Designing a Minibinder for a Parabasalia EF Hand Protein

How can a small helical protein grip a surface where hydrophobic side chains lie among charged ones, many of them acidic? Covering nonpolar surface is favorable, but any charge stripped of water along the way needs a partner. That is the problem posed by this EF hand family protein from Parabasalia. All structures and outcomes here are computed, and none has been measured.

Target sequence: MSLTTSDAQKLRELFDKYDDDKNGGLDINEFKNFLTEAGEEFDDEDLNELYAVFDHDHNGLLAFDEFVDYVGCIESGDERRLIEYRFKSIDTDDNGVLDASELQQFQKLCGNIITLEQAEELLKEIDCNGDGKVTLEDYIKYSE

Starting binder, 68 residues: QPRPRGYRIDLKAYGILASIKALGSSKEERERFIKNIRKFYEKNVKYLPEEEREKFKEKVEKIIKKLQ

The binder's first helix lies along the target, preceded by an N-terminal loop and followed by two more helices. Replacements always refer to the binder. Each trial is compared with the reference, the best design so far, and is carried forward only if it outperforms it.

Problem. What do L17F and F33M do to the starting design?

Solution. Predicted affinity is lower. In helix 1, L17 packs against target L3, V71 and E75; phenylalanine trades E75 for L11, and binder R5 loses its hydrogen bonds. The ring may fit less well, since position 33 only grazes the target either way.

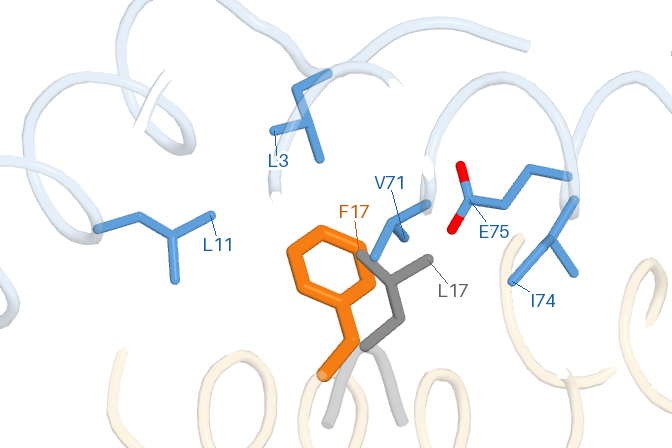
L17F near target L3, L11, V71 and E75, with the old side chain gray, the new one orange and target residues blue. Here and below, any dashes link polar atoms that lie close in one sampled model; the discussion ignores those that don't recur across predictions.

Problem. How does I9K fare together with S19N?

Solution. The pair underperforms in silico, with no reliable binding pose. I9, in helix 1, had rested on target L50, V53 and Y70, a nonpolar patch that probably suits a charged lysine poorly.

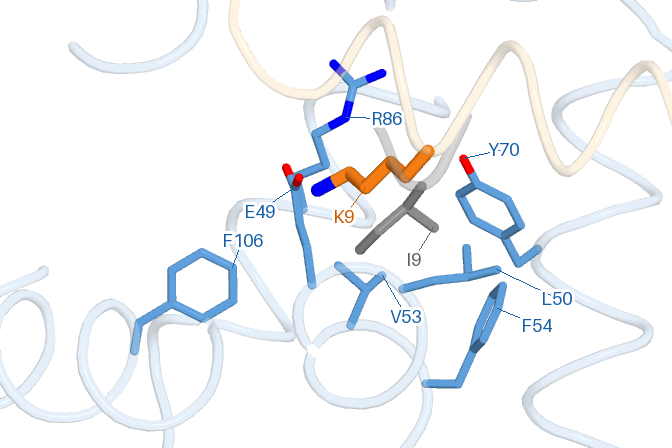
I9K with target L50, V53, F54 and Y70.

Problem. What follows from P4G, Y14Q and I16V?

Solution. Predicted affinity drops, and the binder cannot be placed with confidence. Y14 had packed on target I74, and I16 on L35, E40 and F67. Lost packing or a floppier loop could contribute, but the causes cannot be separated.

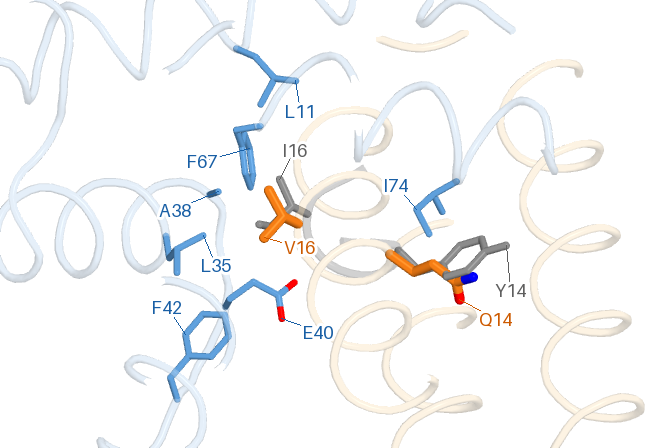
I16V and Y14Q with target L35, E40, F67 and I74.

Problem. How do R8M, K12Q and L17F compare with the reference?

Solution. They underperform in silico, and the pose is uncertain. In helix 1, R8 had formed salt bridges with target E45 and D46, and K12 with D46. Removing both positive charges plausibly hurts, though L17F may share the blame.

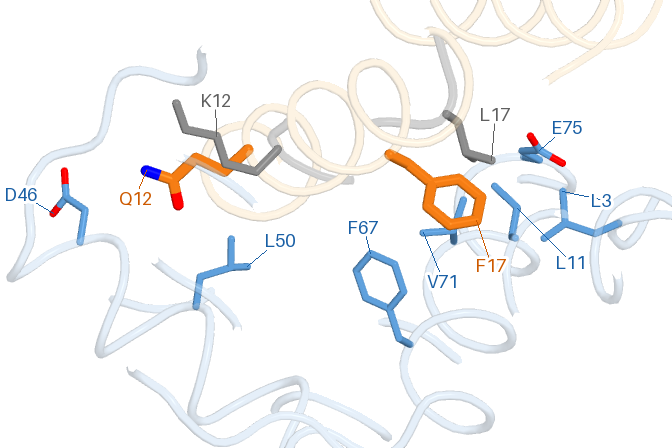
L17F and K12Q with target L3, D46, L50 and V71.

Problem. What is the effect of K21R with K43R?

Solution. Predicted affinity falls, again without a dependable pose. K21, in helix 1, had paired with target D7 and E75, and K43, in helix 2, with E79. Arginine keeps the charge, so those contacts do not explain the loss.

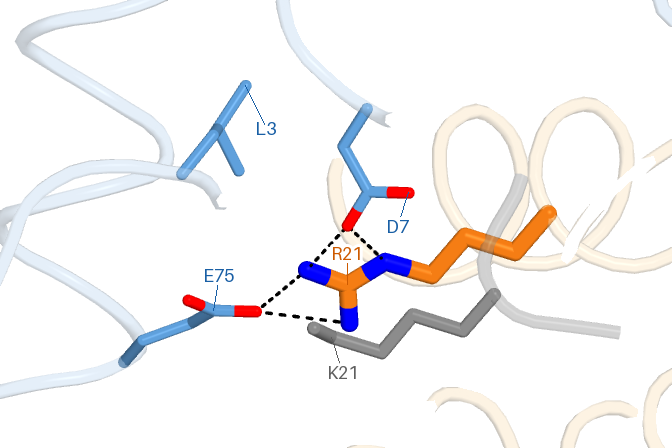
K21R with target L3, D7 and E75.

Problem. Where do P4M and S19N take the design?

Solution. Predicted affinity is higher, and both enter the reference. P4, in the N-terminal loop, had no stable contact. Methionine packs against target L103 and Y142, and its backbone hydrogen-bonds to Y139. N19 simply keeps serine's bond to the backbone of target A38, so the new hydrophobic anchor is the likelier cause.

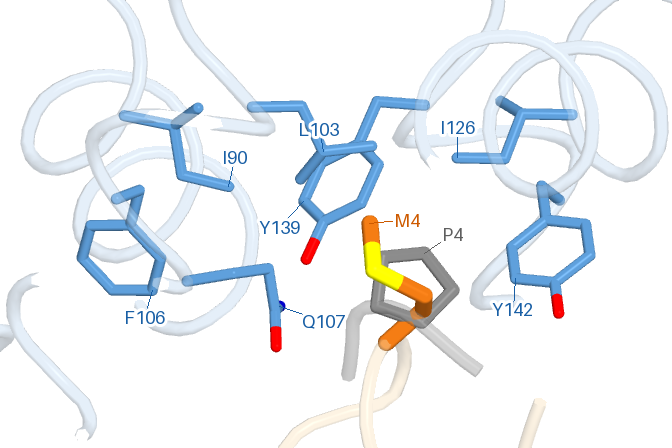
P4M with target L103, F106, Y139 and Y142.

Problem. What happens with F33S and K39A in helix 2?

Solution. This design outperforms the reference in silico and replaces it. F33 had only brushed target E75, and neither new residue makes lasting contact. The benefit may be indirect: binder S25 gains a hydrogen bond to target D7, and binder E29 no longer sits near the like charge of target E75.

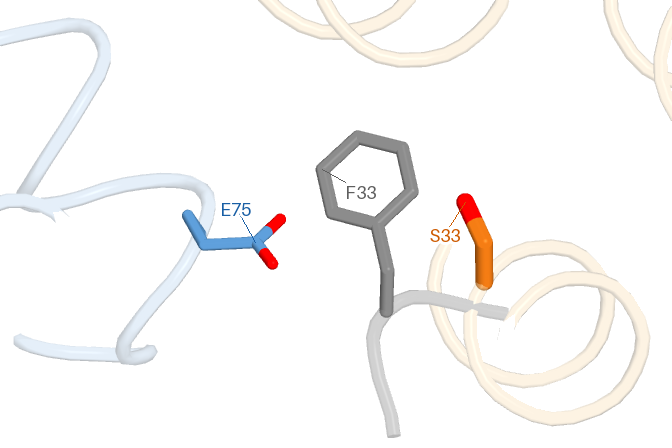
F33S with target E75.

Problem. How does the design respond to M4L and K21L?

Solution. Predicted affinity is much lower. Leucine at position 4 keeps much of methionine's packing and the backbone bond to target Y139. At position 21, it forfeits the salt bridges to target D7 and E75, which is probably the greater cost.

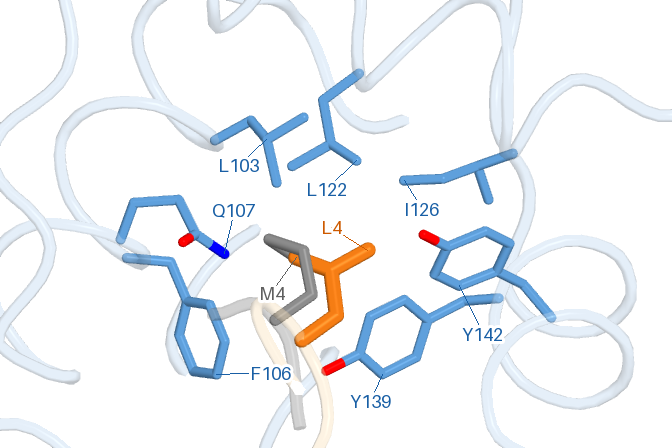
M4L with target L103, I126, Y139 and Y142.

Problem. What comes of M4R with Y14S?

Solution. The variant underperforms badly in silico, and the pose shifts. Arginine abandons methionine's pocket among target L103, L122, I126 and Y142, while serine scarcely reaches target I74, which Y14 covered. Both changes appear to sacrifice nonpolar packing.

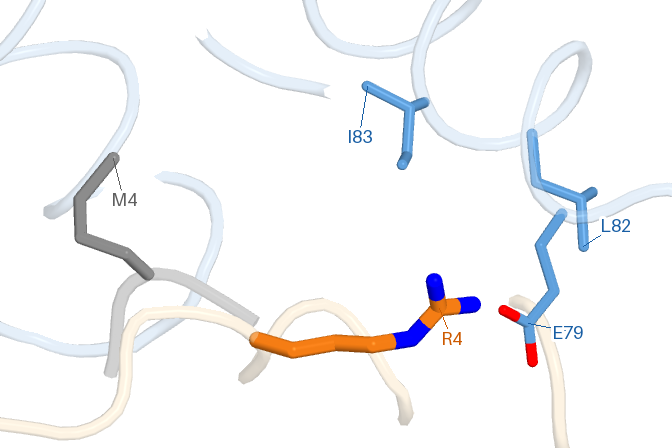
M4R with target E79, L82 and I83, the old binder overlaid on the new pose.

Problem. How do Y7Q and G24S perform?

Solution. Predicted affinity declines. S24, in the loop after helix 1, adds a hydrogen bond to target K10, and Q7 gives up only a glancing touch on target E49. The cost may lie elsewhere, as binder R8 loses its salt bridge to target E45 and binder I9 leaves target F54.

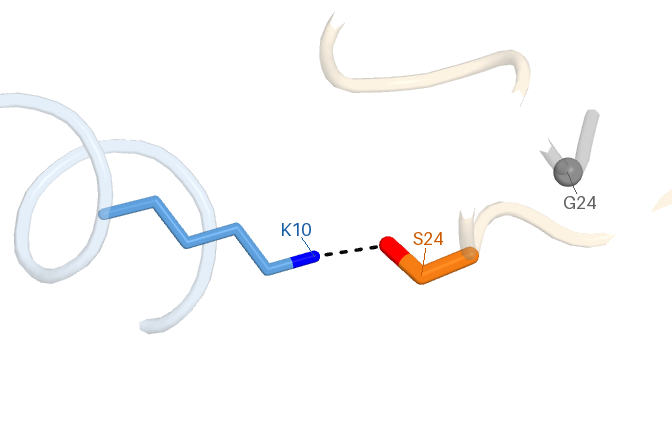
G24S with target K10.

Problem. What results from I16V, S33F and N36T?

Solution. Predicted affinity rises, and all three are carried forward. V16 packs on target A38 and E40, where isoleucine met F34, A38 and F67. The restored F33 now packs on target I74 and E75, which T36 lightly touches. In the loop, binder P2 gains a backbone bond to target Q107, and binder R3 a salt bridge to target E45. The binder may sit better overall, but no single replacement can be credited.

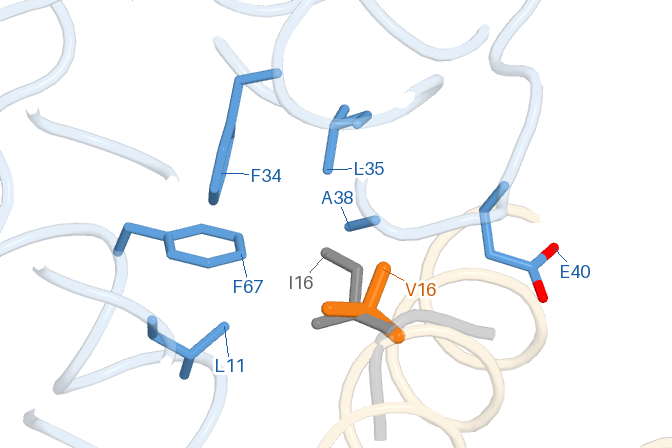
I16V with target F34, A38, E40 and F67.

Problem. What do I9R, L23M and E29D change?

Solution. Predicted affinity is far lower. R9 gains a salt bridge to target E49, but loses isoleucine's packing on L50 and approaches the positive target R86. D29 lies near the acidic target D7 and E75, while M23 retains leucine's contact with target K10. Repulsion and lost packing probably outweigh the new bridge.

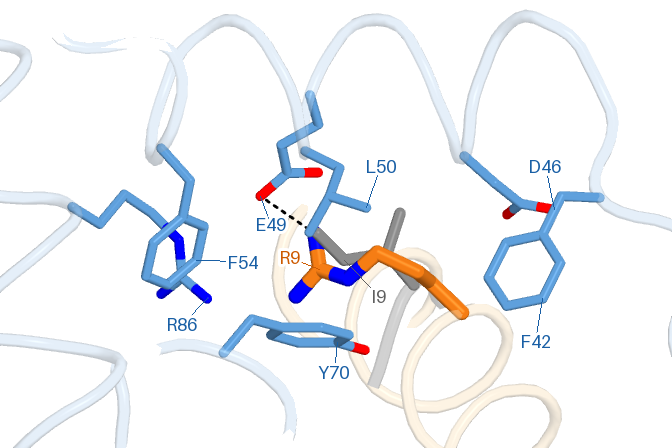
I9R with target D46, E49, L50 and R86.

Problem. How does L17Y do alongside L23T?

Solution. It underperforms by a wide margin in silico. Y17 touches the same target residues as leucine, but T23, at the end of helix 1, largely loses its packing on target K10. Binder M4 also stops packing on target Y139. As with L17F, a ring may disturb the fit, though L23T could matter as much.

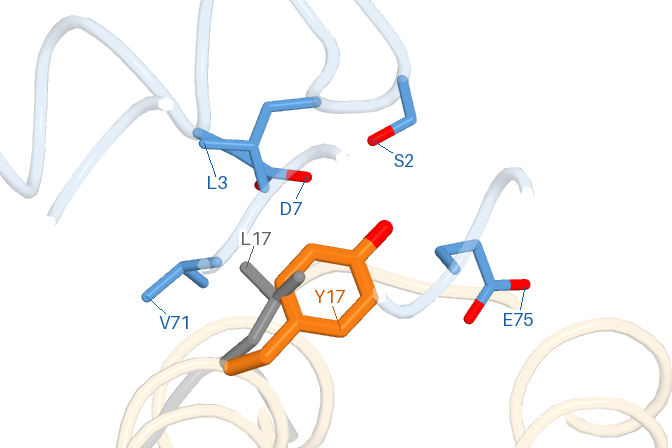
L17Y with target L3, V71 and E75.

Problem. What is the outcome of M4P with V16L?

Solution. Predicted affinity goes down. L16 adds contact with target F67, but proline rests on target N112 in place of methionine's L103, L122 and Y139. It also lacks a backbone NH to donate. Losing this anchor is the likely cause.

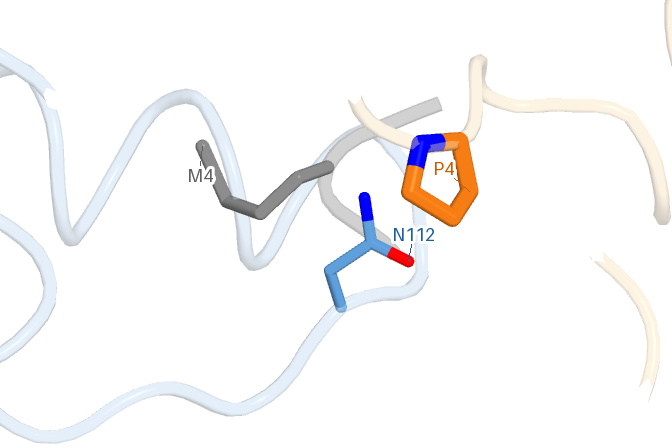
M4P with target N112, the old binder overlaid on the new pose.

Problem. How do R5Q, G6D and K12W fare?

Solution. They underperform severely in silico, with a shifted pose. W12 reaches a hydrophobic cluster including target F31, L35 and F54, and D6 pairs with target R86. However, K12's bonds to target D46 and the E41 backbone vanish, as do R5's to target Y142. The added packing seems unable to repay those losses.

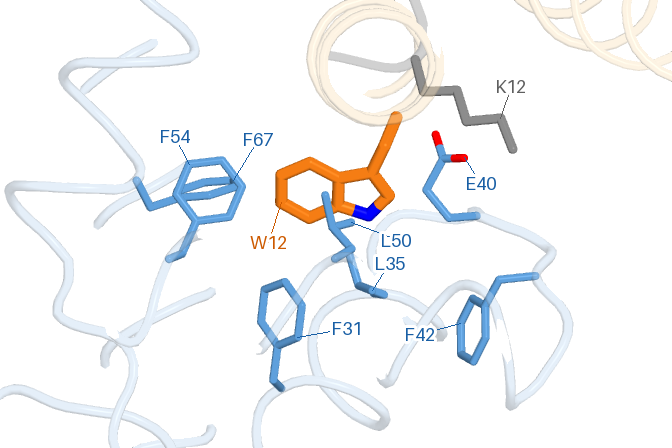
K12W with target F31, L35, L50, F54 and F67.

Problem. What happens when G6F, R8K and F33M are combined?

Solution. Predicted affinity falls steeply. F6 packs on target R86, F106 and C110, and K8 on G111, where the old residues made only slight contact. M33 loses the ring's hold on target I74 and E75. Binder P2 also lets go of target Q107, and binder R3 of E45, suggesting that bulk at position 6 displaces the loop.

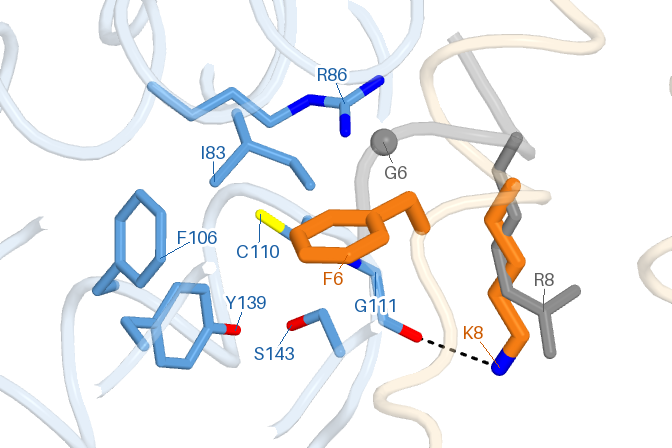
G6F and R8K with target R86, F106, C110 and G111.

Problem. How does K12M with K21N compare?

Solution. Predicted affinity is much lower. M12 packs on target E40, D46 and L50 but cannot form lysine's salt bridge, and N21 loses the bridges to target D7 and E75. Both acidic patches probably miss their lysines.

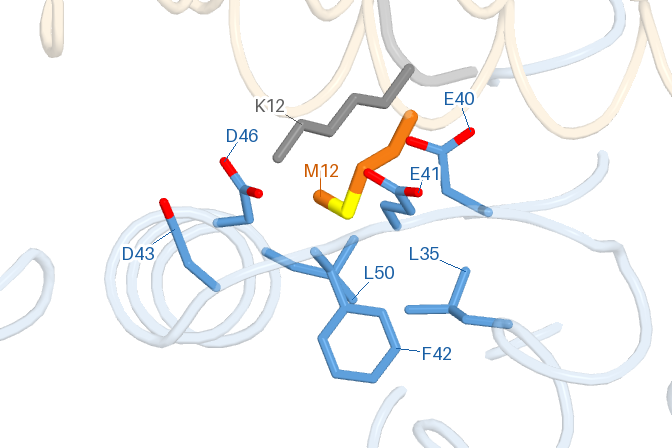
K12M with target E40, E41, D46 and L50.

Problem. What do Q1S and K12I bring?

Solution. The design underperforms in silico. S1 adds backbone hydrogen bonds to target E125 and Y142, which glutamine lacked. I12 packs on target L35, D46 and L50, but without lysine's bonds to D46 and E41. Here too, packing seems a poor substitute for charge.

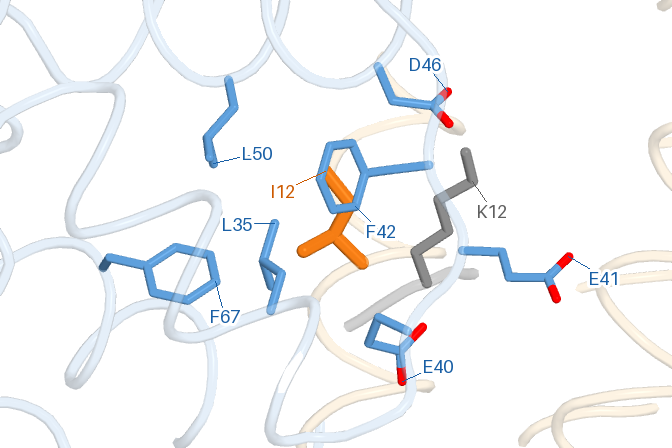
K12I with target L35, E41, D46 and L50.

Problem. What is the effect of P2T and G6E?

Solution. Predicted affinity drops sharply. T2 loses proline's packing and backbone bond at target Q107. E6 bonds to target R86 and Y139 but sits near the acidic E49, and binder R3 loses its bridges to target E45 and D46. A side chain at position 6 may again be unsettling the loop.

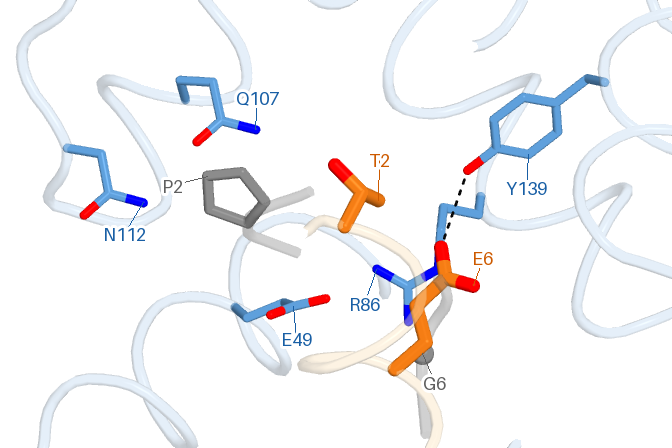
G6E and P2T with target E49, R86, Q107 and Y139.

The best design overall comes from the I16V, S33F and N36T trial. It differs from the start by P4M, I16V, S19N, N36T and K39A, has far higher predicted affinity, and forms a confidently modelled interface.

Final binder: QPRMRGYRIDLKAYGVLANIKALGSSKEERERFIKTIRAFYEKNVKYLPEEEREKFKEKVEKIIKKLQ

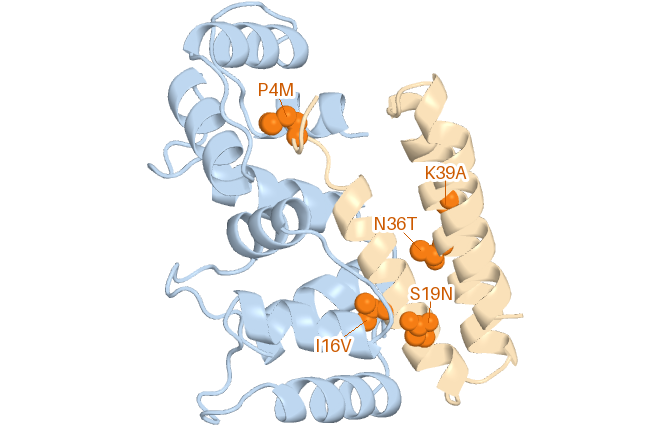
The final complex, with the target pale blue, the binder pale orange and side chains that differ from the start as orange spheres.

The predictions favor a binder that combines hydrophobic anchors with well-placed positive charges. In the loop, they favor methionine at position 4 against target L103, L122 and Y139, supported by P2 at target Q107, R3 at target E45, D46 and E49, R5 at target Y142, and glycine at position 6. Along helix 1, they favor aliphatic side chains at 9, 16 and 17, Y14 on target I74, and lysines at 12 and 21 facing target D46 and D7/E75. In this final setting, F33 adds packing on target I74 and E75.

The changes to avoid are a charged residue at 4 or 9, an aromatic ring at 17, a bulky or acidic side chain at 6, and the loss of either helix 1 lysine. Because every trial combines replacements, these preferences remain inferences, best supported where different variants agree, as at positions 12 and 21.